# Tuning a minibinder against a DUF3240 protein

The target was a DUF3240 domain-containing protein from Gammaproteobacteria.

Target sequence: MNSDQQLLVLSVPPALEDSLVDWLLENENCAGFTSSLAYGHSHNTQNYNLTEQVTGRQKRIQFQLFGNSQANRAIINGLENEYKNSGLHYWLMPVIEEGRL

Starting binder sequence: GKRIVRLVMEVPYKRPINGEESEDAILNFEKEVEVESEELTQNDILLILEITTESFKKKIAEHKYTAEEARDLLRSFLREQRKLFFN

Computed backbone of the complex, before any changes:
């Protein structure tokens, strides 16, 4: 089987949400995505801002993008070029099966 | 001590003339942001992005732009902002 469907997950600071949405909507390799609010928890909170230090959690916006390995690699390369040192964290997950009903 | 960071941008957009025509236009945007650090940290950058984006949204919402103009302005602003801070 030559399925190489992958889920690309992006975890970003909330301040980057609008910029990243715009960037993704213009990217020809991105067929679509969902976003959600998430809360990060870490043993190391030295980089938390004052609000995060009070609440004990760091807000993140999590994006999920389906695509084949070529499309997702192109997205990652573009992010590395245009969001370097932004605090964006990403990972890839293999997709066993995907479909629409 | 406190630092003042001043963002100054010329934001290009398309202004509709009629149903099929548009003209190039520029919105001048300026915002000062107070940060607490001598060196601009990642948290300072994120604060600047947050404040300037909300200020820009408020500026375009207070003016009588069409929905098309407002969308183009915000997209153009976000592209220019990204270039300033991450490229």
């Amino acid at each position: 089987m030559n399925s190489d469907q992958q889920l690309l997950v992006l975890s970003v600071p909330p301040a980057l949400e609008d910029s990243l949405v715009d960037w993704l909507l213009e990217n020809e390799n991105c067929a679509g995505f969902t976003s959600s609010l998430a809360y990060g928890h870490s043993h190391n909170t030295q980089n938390y801002n004052l609000t995060e230090q009070v609440t004990g959690r760091q807000k993140r916006i999590q994006f999920q993008l389906f695509g084949n390995s070529q499309a997702n690699r192109a997205i990652i390369n573009g992010l590395e070029n245009e969001y370097k040192n932004s605090g964006l964290h990403y990972w890839l997950m293999p997709v066993i099966e995907e479909g629409r009903l | 001590g406190k630092r003042i960071v001043r963002l100054v941008m010329e934001v290009p957009y398309k202004r509709p003339i009629n149903g099929e025509e548009s003209e190039d236009a520029i919105l001048n945007f300026e915002k000062e942001v107070e940060v607490e650090s001598e060196e601009l940290t990642q948290n300072d950058i994120l604060l600047i992005l947050e404040i300037t984006t909300e200020s820009f949204k408020k500026k375009i919402a207070e003016h009588k732009y069409t929905a098309e103009e407002a969308r183009d302005l915000l997209r153009s602003f976000l592209r220019e902002q990204r270039k300033l801070f991450f490229n």

All structures and binding effects described here were predicted by computer rather than measured in a laboratory.

## 1. K57I/R75M

In silico, K57I/R75M sharply lowered predicted affinity, so the starting design remained the current lead. Lys57, on the binder's first helix, had formed a salt bridge with target Asp18, while Arg75, on the second, had paired with target Asp22 and Glu26.

The variant could not be placed reliably on the target. Trading two positive charges for hydrophobic groups beside an acidic surface was a plausible cause, though neither mutation was tested alone.

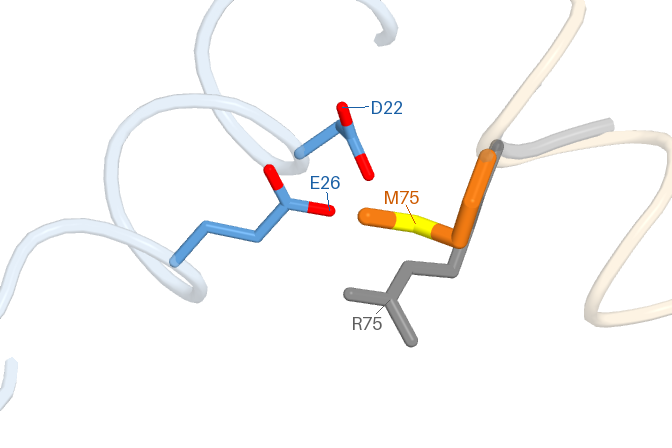
R75M near target Asp22 and Glu26, with the variant overlaid on the earlier pose, the old side chain in gray, the new in orange and target residues in blue. In every panel, a dashed line is a polar contact in that particular model; the text counts only contacts that most of the models share.

## 2. L78F

With L78F, the binder was predicted to bind more avidly, and this variant became the current lead. On the binder's second helix, Leu78 had rested against target Asp18 and Ser19. Phe78 kept both contacts and reached Asp22 too, suggesting that the broader ring covered more of the target helix.

Binder Gln42 also gained a hydrogen bond to the backbone of target Ser86. The improvement came even though binder Arg75 and Arg82 lost their salt bridges to target Asp22, and Arg82 its contact with target Trp23.

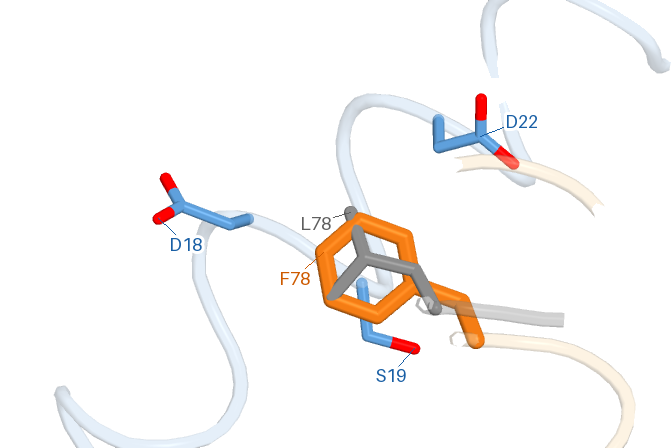
L78F beside target Asp18, Ser19 and Asp22.

## 3. L49I

There was reason to expect much weaker binding with L49I, and the variant was set aside. Leu49, on the binder's first helix, had only grazed target Ala15 and Leu16, yet its replacement left no trustworthy model of the complex. Isoleucine is the same size as leucine but branches closer to the backbone. The contacts did not explain so large an effect.

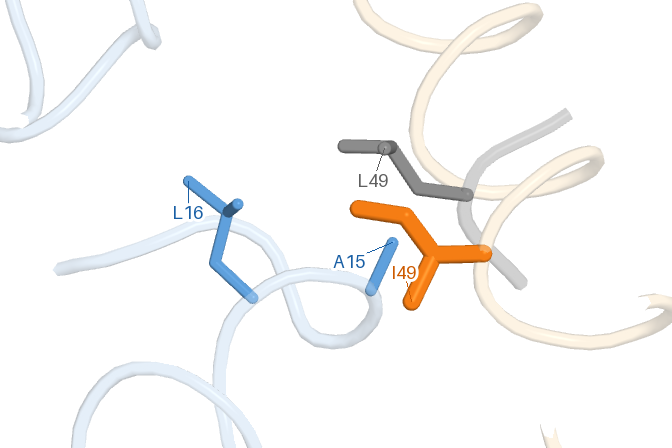
L49I near target Ala15 and Leu16, with the variant overlaid on the earlier pose.

## 4. L46Y/F78E

In silico, L46Y/F78E left predicted affinity about the same, and the current lead stood. On the binder's first helix, Tyr46 preserved leucine's contacts with target Pro13 and Ala15 and added a hydrogen bond to the backbone of target Ser86, while binder Gln42 lost its own bond there. Binder Glu50 also settled against target Ala15.

Binder Glu78 still touched target Ser19 and Asp22, but gave up Asp18 and brought a negative charge close to that of Asp22. A gain at one position may have offset a loss at the other.

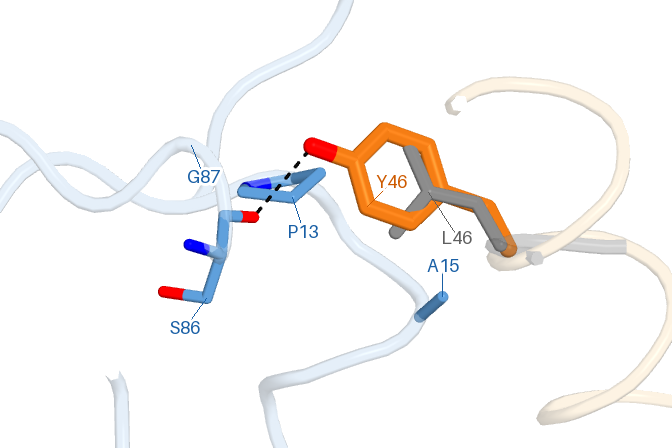
L46Y beside target Pro13, Ala15, Ser86 and Gly87.

## 5. L49I/T52S

With L49I/T52S, the binder was expected to hold the target more tightly, and both mutations joined L78F in the current lead. Binder Ile49 now sat against target Ala15 and Leu16, which leucine had only brushed. Binder Leu46 also reached Leu16, while Gln42 lost its hydrogen bond to target Ser86.

Position 52, also on the binder's first helix, made no lasting target contact as threonine or serine. Yet T52S was all that separated this variant from variant 3. Perhaps the smaller serine let the helix accommodate isoleucine, although T52S was never tested alone.

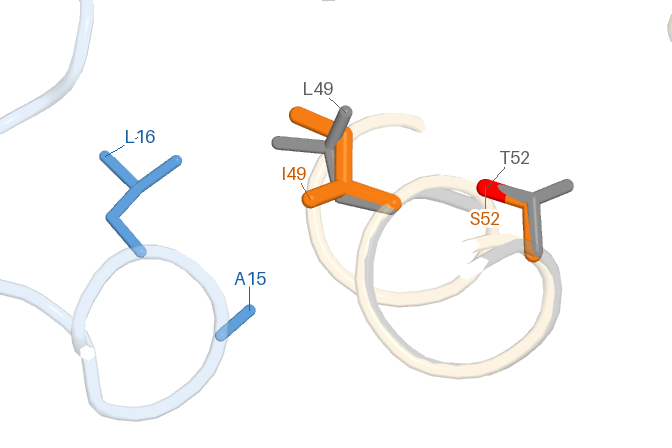
L49I/T52S with target Ala15 and Leu16.

## 6. E80K

There was reason to expect neither stronger nor weaker binding with E80K, and it was not kept. Position 80, on the binder's second helix, did not consistently engage the target with either side chain, which probably explained why reversing its charge mattered so little.

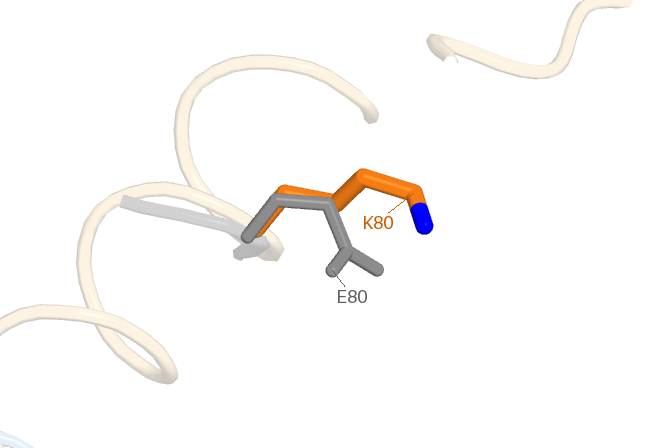
E80K, with no target residue near enough to be drawn.

## 7. E80K/L84K

In silico, E80K/L84K greatly reduced predicted affinity, leaving the current lead unchanged. Neither Glu80 nor Leu84 on the binder's second helix had made a persistent target contact, yet the variant had no dependable bound arrangement.

Since E80K alone had been tolerated, suspicion fell on L84K or the combination. Leu84 may have supported the binder's own fold, but the interface offered no direct explanation.

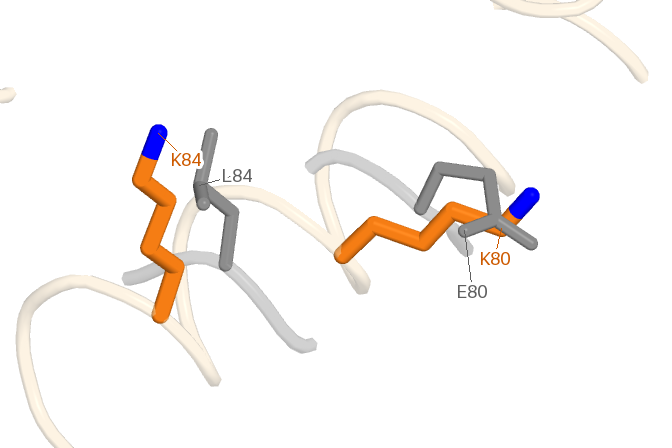
E80K/L84K overlaid on the earlier pose, with no target residue near enough to be drawn.

## 8. R75H/N87Q

With R75H/N87Q, modelled binding tightened, and both mutations entered the current lead. Binder Arg75 had lain against target Asp22 and Glu26, forming a salt bridge with the latter. His75 stayed against both and exchanged that bridge for a hydrogen bond to Asp22.

At the binder's tail, Gln87 only skimmed target Asn81 and Glu82, as asparagine had. The contacts suggested that a compact hydrogen-bond donor suited position 75, but the two mutations were not separated.

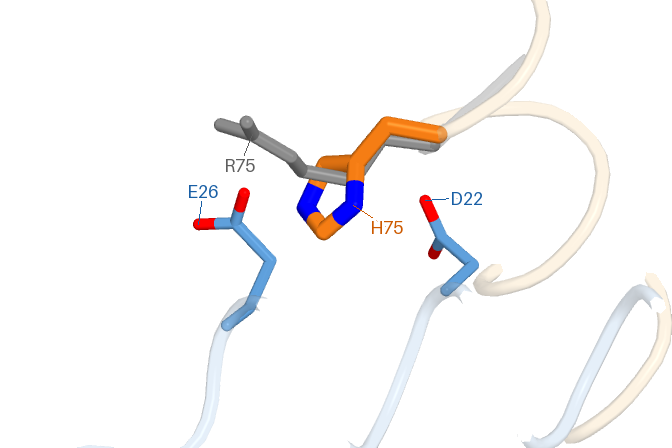
R75H beside target Asp22 and Glu26.

## 9. L46F/R82F

There was reason to expect far weaker binding with L46F/R82F, so the pair was dropped. Binder Leu46 had nestled against target Pro13, Ala15 and Leu16. In the current lead, binder Arg82 hydrogen-bonded to target Ser19 and Tyr83, lay against Trp23 and Tyr83, and formed a salt bridge with target Glu82.

No convincing complex emerged for the variant. Phenylalanine could supply none of arginine's polar interactions, a likely cost, though the ring at position 46 may also have contributed.

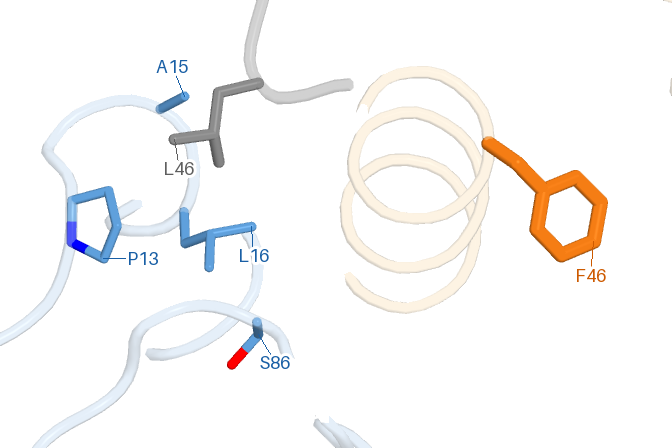
L46F near target Pro13, Ala15, Leu16 and Ser86, with the variant overlaid on the earlier pose.

## 10. H75Y

In silico, H75Y caused a large fall in predicted affinity, and the current lead kept histidine. Binder Tyr75 lost the hydrogen bond to target Asp22 and the packing against Asp22 and Glu26, making only a glancing contact with target Thr45. Binder Arg82 also lost its hydrogen bond to target Ser19. The longer, rigid side chain may have fitted poorly where histidine had sat, favoring a different pose.

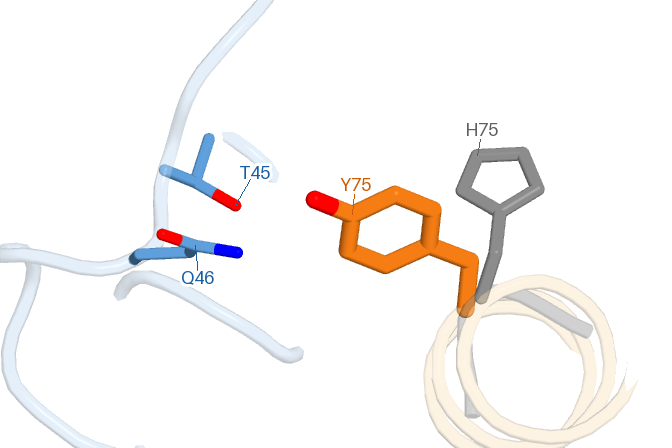
H75Y near target Thr45 and Gln46, with the old binder overlaid on the new pose.

## 11. F78Y

With F78Y, the binder was predicted to bind much as before, and Phe78 stayed. Binder Tyr78 covered the same target residues, Asp18, Ser19 and Asp22. The shared ring seemed to do the work, with no evident benefit from the added hydroxyl.

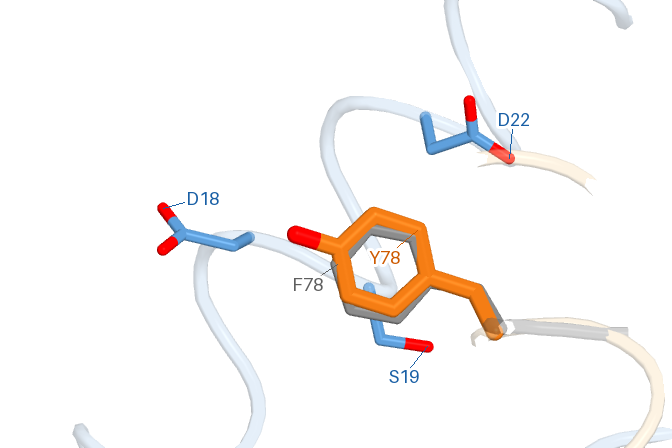
F78Y beside target Asp18, Ser19 and Asp22.

## 12. H75E/Q87V

There was reason to expect that H75E/Q87V weakened binding greatly, and neither mutation was retained. Binder Glu75 still touched target Glu26, but lost histidine's hydrogen bond to Asp22 and placed a negative charge near both acids. Binder Arg82 again lost its bond to target Ser19.

Binder Val87 made closer contact with target Glu82 than glutamine had. Repulsion at position 75 was the likelier problem, though its share was not isolated.

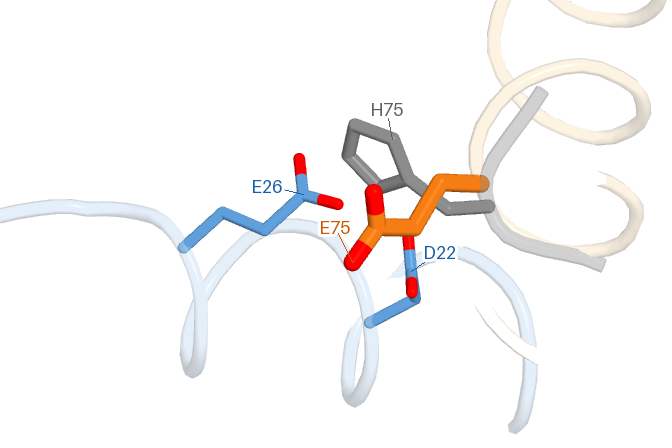
H75E beside target Asp22 and Glu26.

## 13. H75I/R82P

In silico, H75I/R82P cut predicted affinity steeply, and the current lead held. The variant's position on the target was uncertain. Isoleucine could not reproduce the hydrogen bond from binder His75 to target Asp22, nor could proline replace the polar links from binder Arg82 to target Ser19, Glu82 and Tyr83. Proline also lacks a backbone hydrogen-bond donor and may have disrupted the second helix.

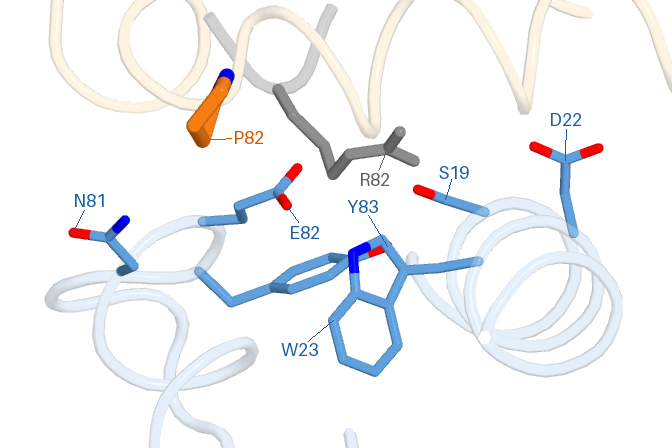
R82P near target Ser19, Asp22, Trp23, Asn81, Glu82 and Tyr83, with the variant overlaid on the earlier pose.

## 14. L46M/F78Q

With L46M/F78Q, the binder was expected to bind far less avidly, and the variant was discarded. Binder Met46 retained leucine's contacts with target Pro13, Ala15 and Leu16. Binder Gln78 touched target Ser19 and hydrogen-bonded to Asp22, but lacked the ring's packing against Asp18 and Asp22.

Binder Ile49 also lost its hold on target Leu16, as did His75 on target Glu26. Both helices thus appeared less well seated, despite the new hydrogen bond.

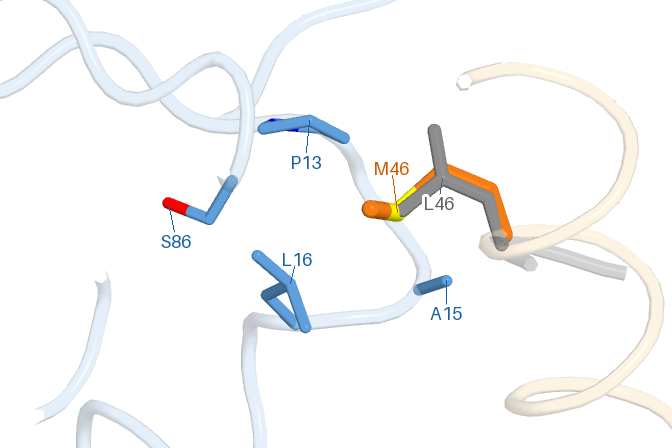
L46M beside target Pro13, Ala15, Leu16 and Ser86.

## 15. K57L/F78L

There was reason to expect weaker binding with K57L/F78L, so the current lead stayed. Binder Leu57 hardly reached target Asp18, with which lysine had formed a salt bridge. Binder Leu78 still met target Asp18, Ser19 and Asp22. Binder Arg82 gained a hydrogen bond to the backbone of target Ser19 and a salt bridge to Asp22, but lost its bond to Tyr83.

Both mutations may have cost something, since one removed a charge pair and the other reversed the favorable change in variant 2.

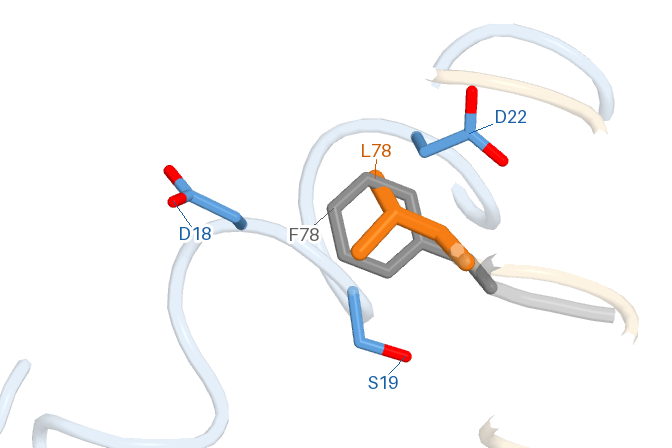
F78L beside target Asp18, Ser19 and Asp22.

## 16. L46A/E50F

In silico, L46A/E50F lowered predicted affinity drastically and was not adopted. On the binder's first helix, Leu46 had covered target Pro13, Ala15 and Leu16, while Glu50 had just brushed Ala15. The variant gave no reliable bound structure. Alanine was probably too short to cover that hydrophobic patch, although a bulky ring at position 50 could also have interfered.

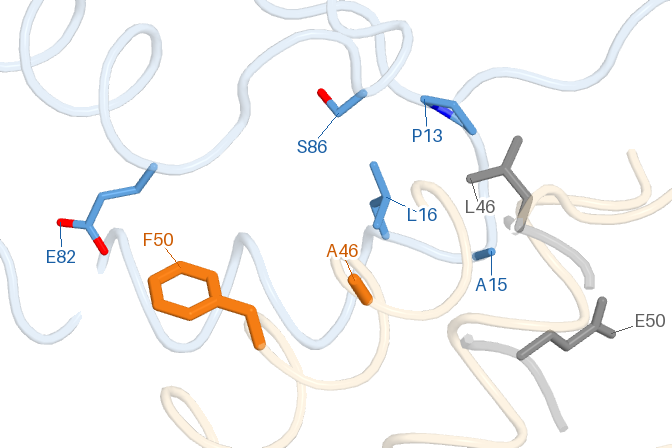
L46A/E50F near target Pro13, Ala15, Leu16, Glu82 and Ser86, with the variant overlaid on the earlier pose.

## What the predictions favored

The best design was variant 8, which carried L49I/T52S/R75H/L78F/N87Q relative to the start. It was predicted to bind far better than the starting design, with a confidently modelled interface.

Final binder sequence: GKRIVRLVMEVPYKRPINGEESEDAILNFEKEVEVESEELTQNDILLIIEISTESFKKKIAEHKYTAEEARDLLHSFFREQRKLFFQ

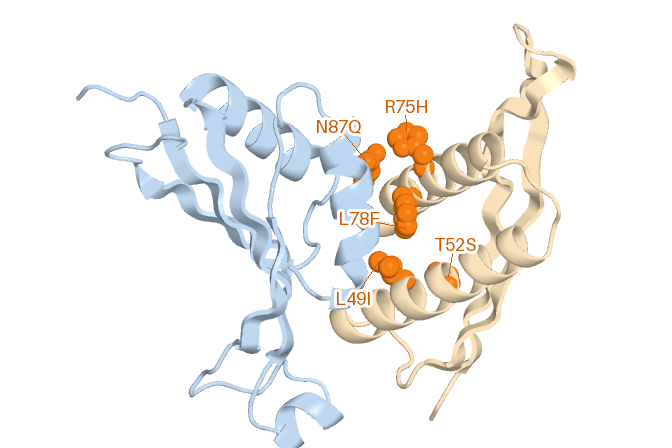
The whole final complex, with the target in pale blue, the binder in pale orange and side chains that differ from the start as orange spheres.

The predictions favored hydrophobic cover for target Pro13, Ala15 and Leu16. Binder Leu46 and Ile49 supplied it, though Ile49 succeeded only alongside Ser52. Binder Phe86 lay against target Leu16, Tyr83 and Ser86, while binder Gln42 and Asn43 hydrogen-bonded to the backbones of target Asn85 and Asn47, respectively. Those three binder positions were never varied.

Along the target's acidic helix, the models preferred a binder with lysine at 57 opposite Asp18, a compact hydrogen-bond donor such as histidine at 75, and phenylalanine or tyrosine at 78. Binder Arg82 combined packing, hydrogen bonds and a salt bridge, and both paired mutations that removed it fared much worse.

The predictions argued against tyrosine at binder position 75. With less certainty, because the mutations came in pairs, they also discouraged an acid at 75, hydrophobic replacements at 57, 75 or 82, glutamine at 78, alanine at 46 and lysine at 84.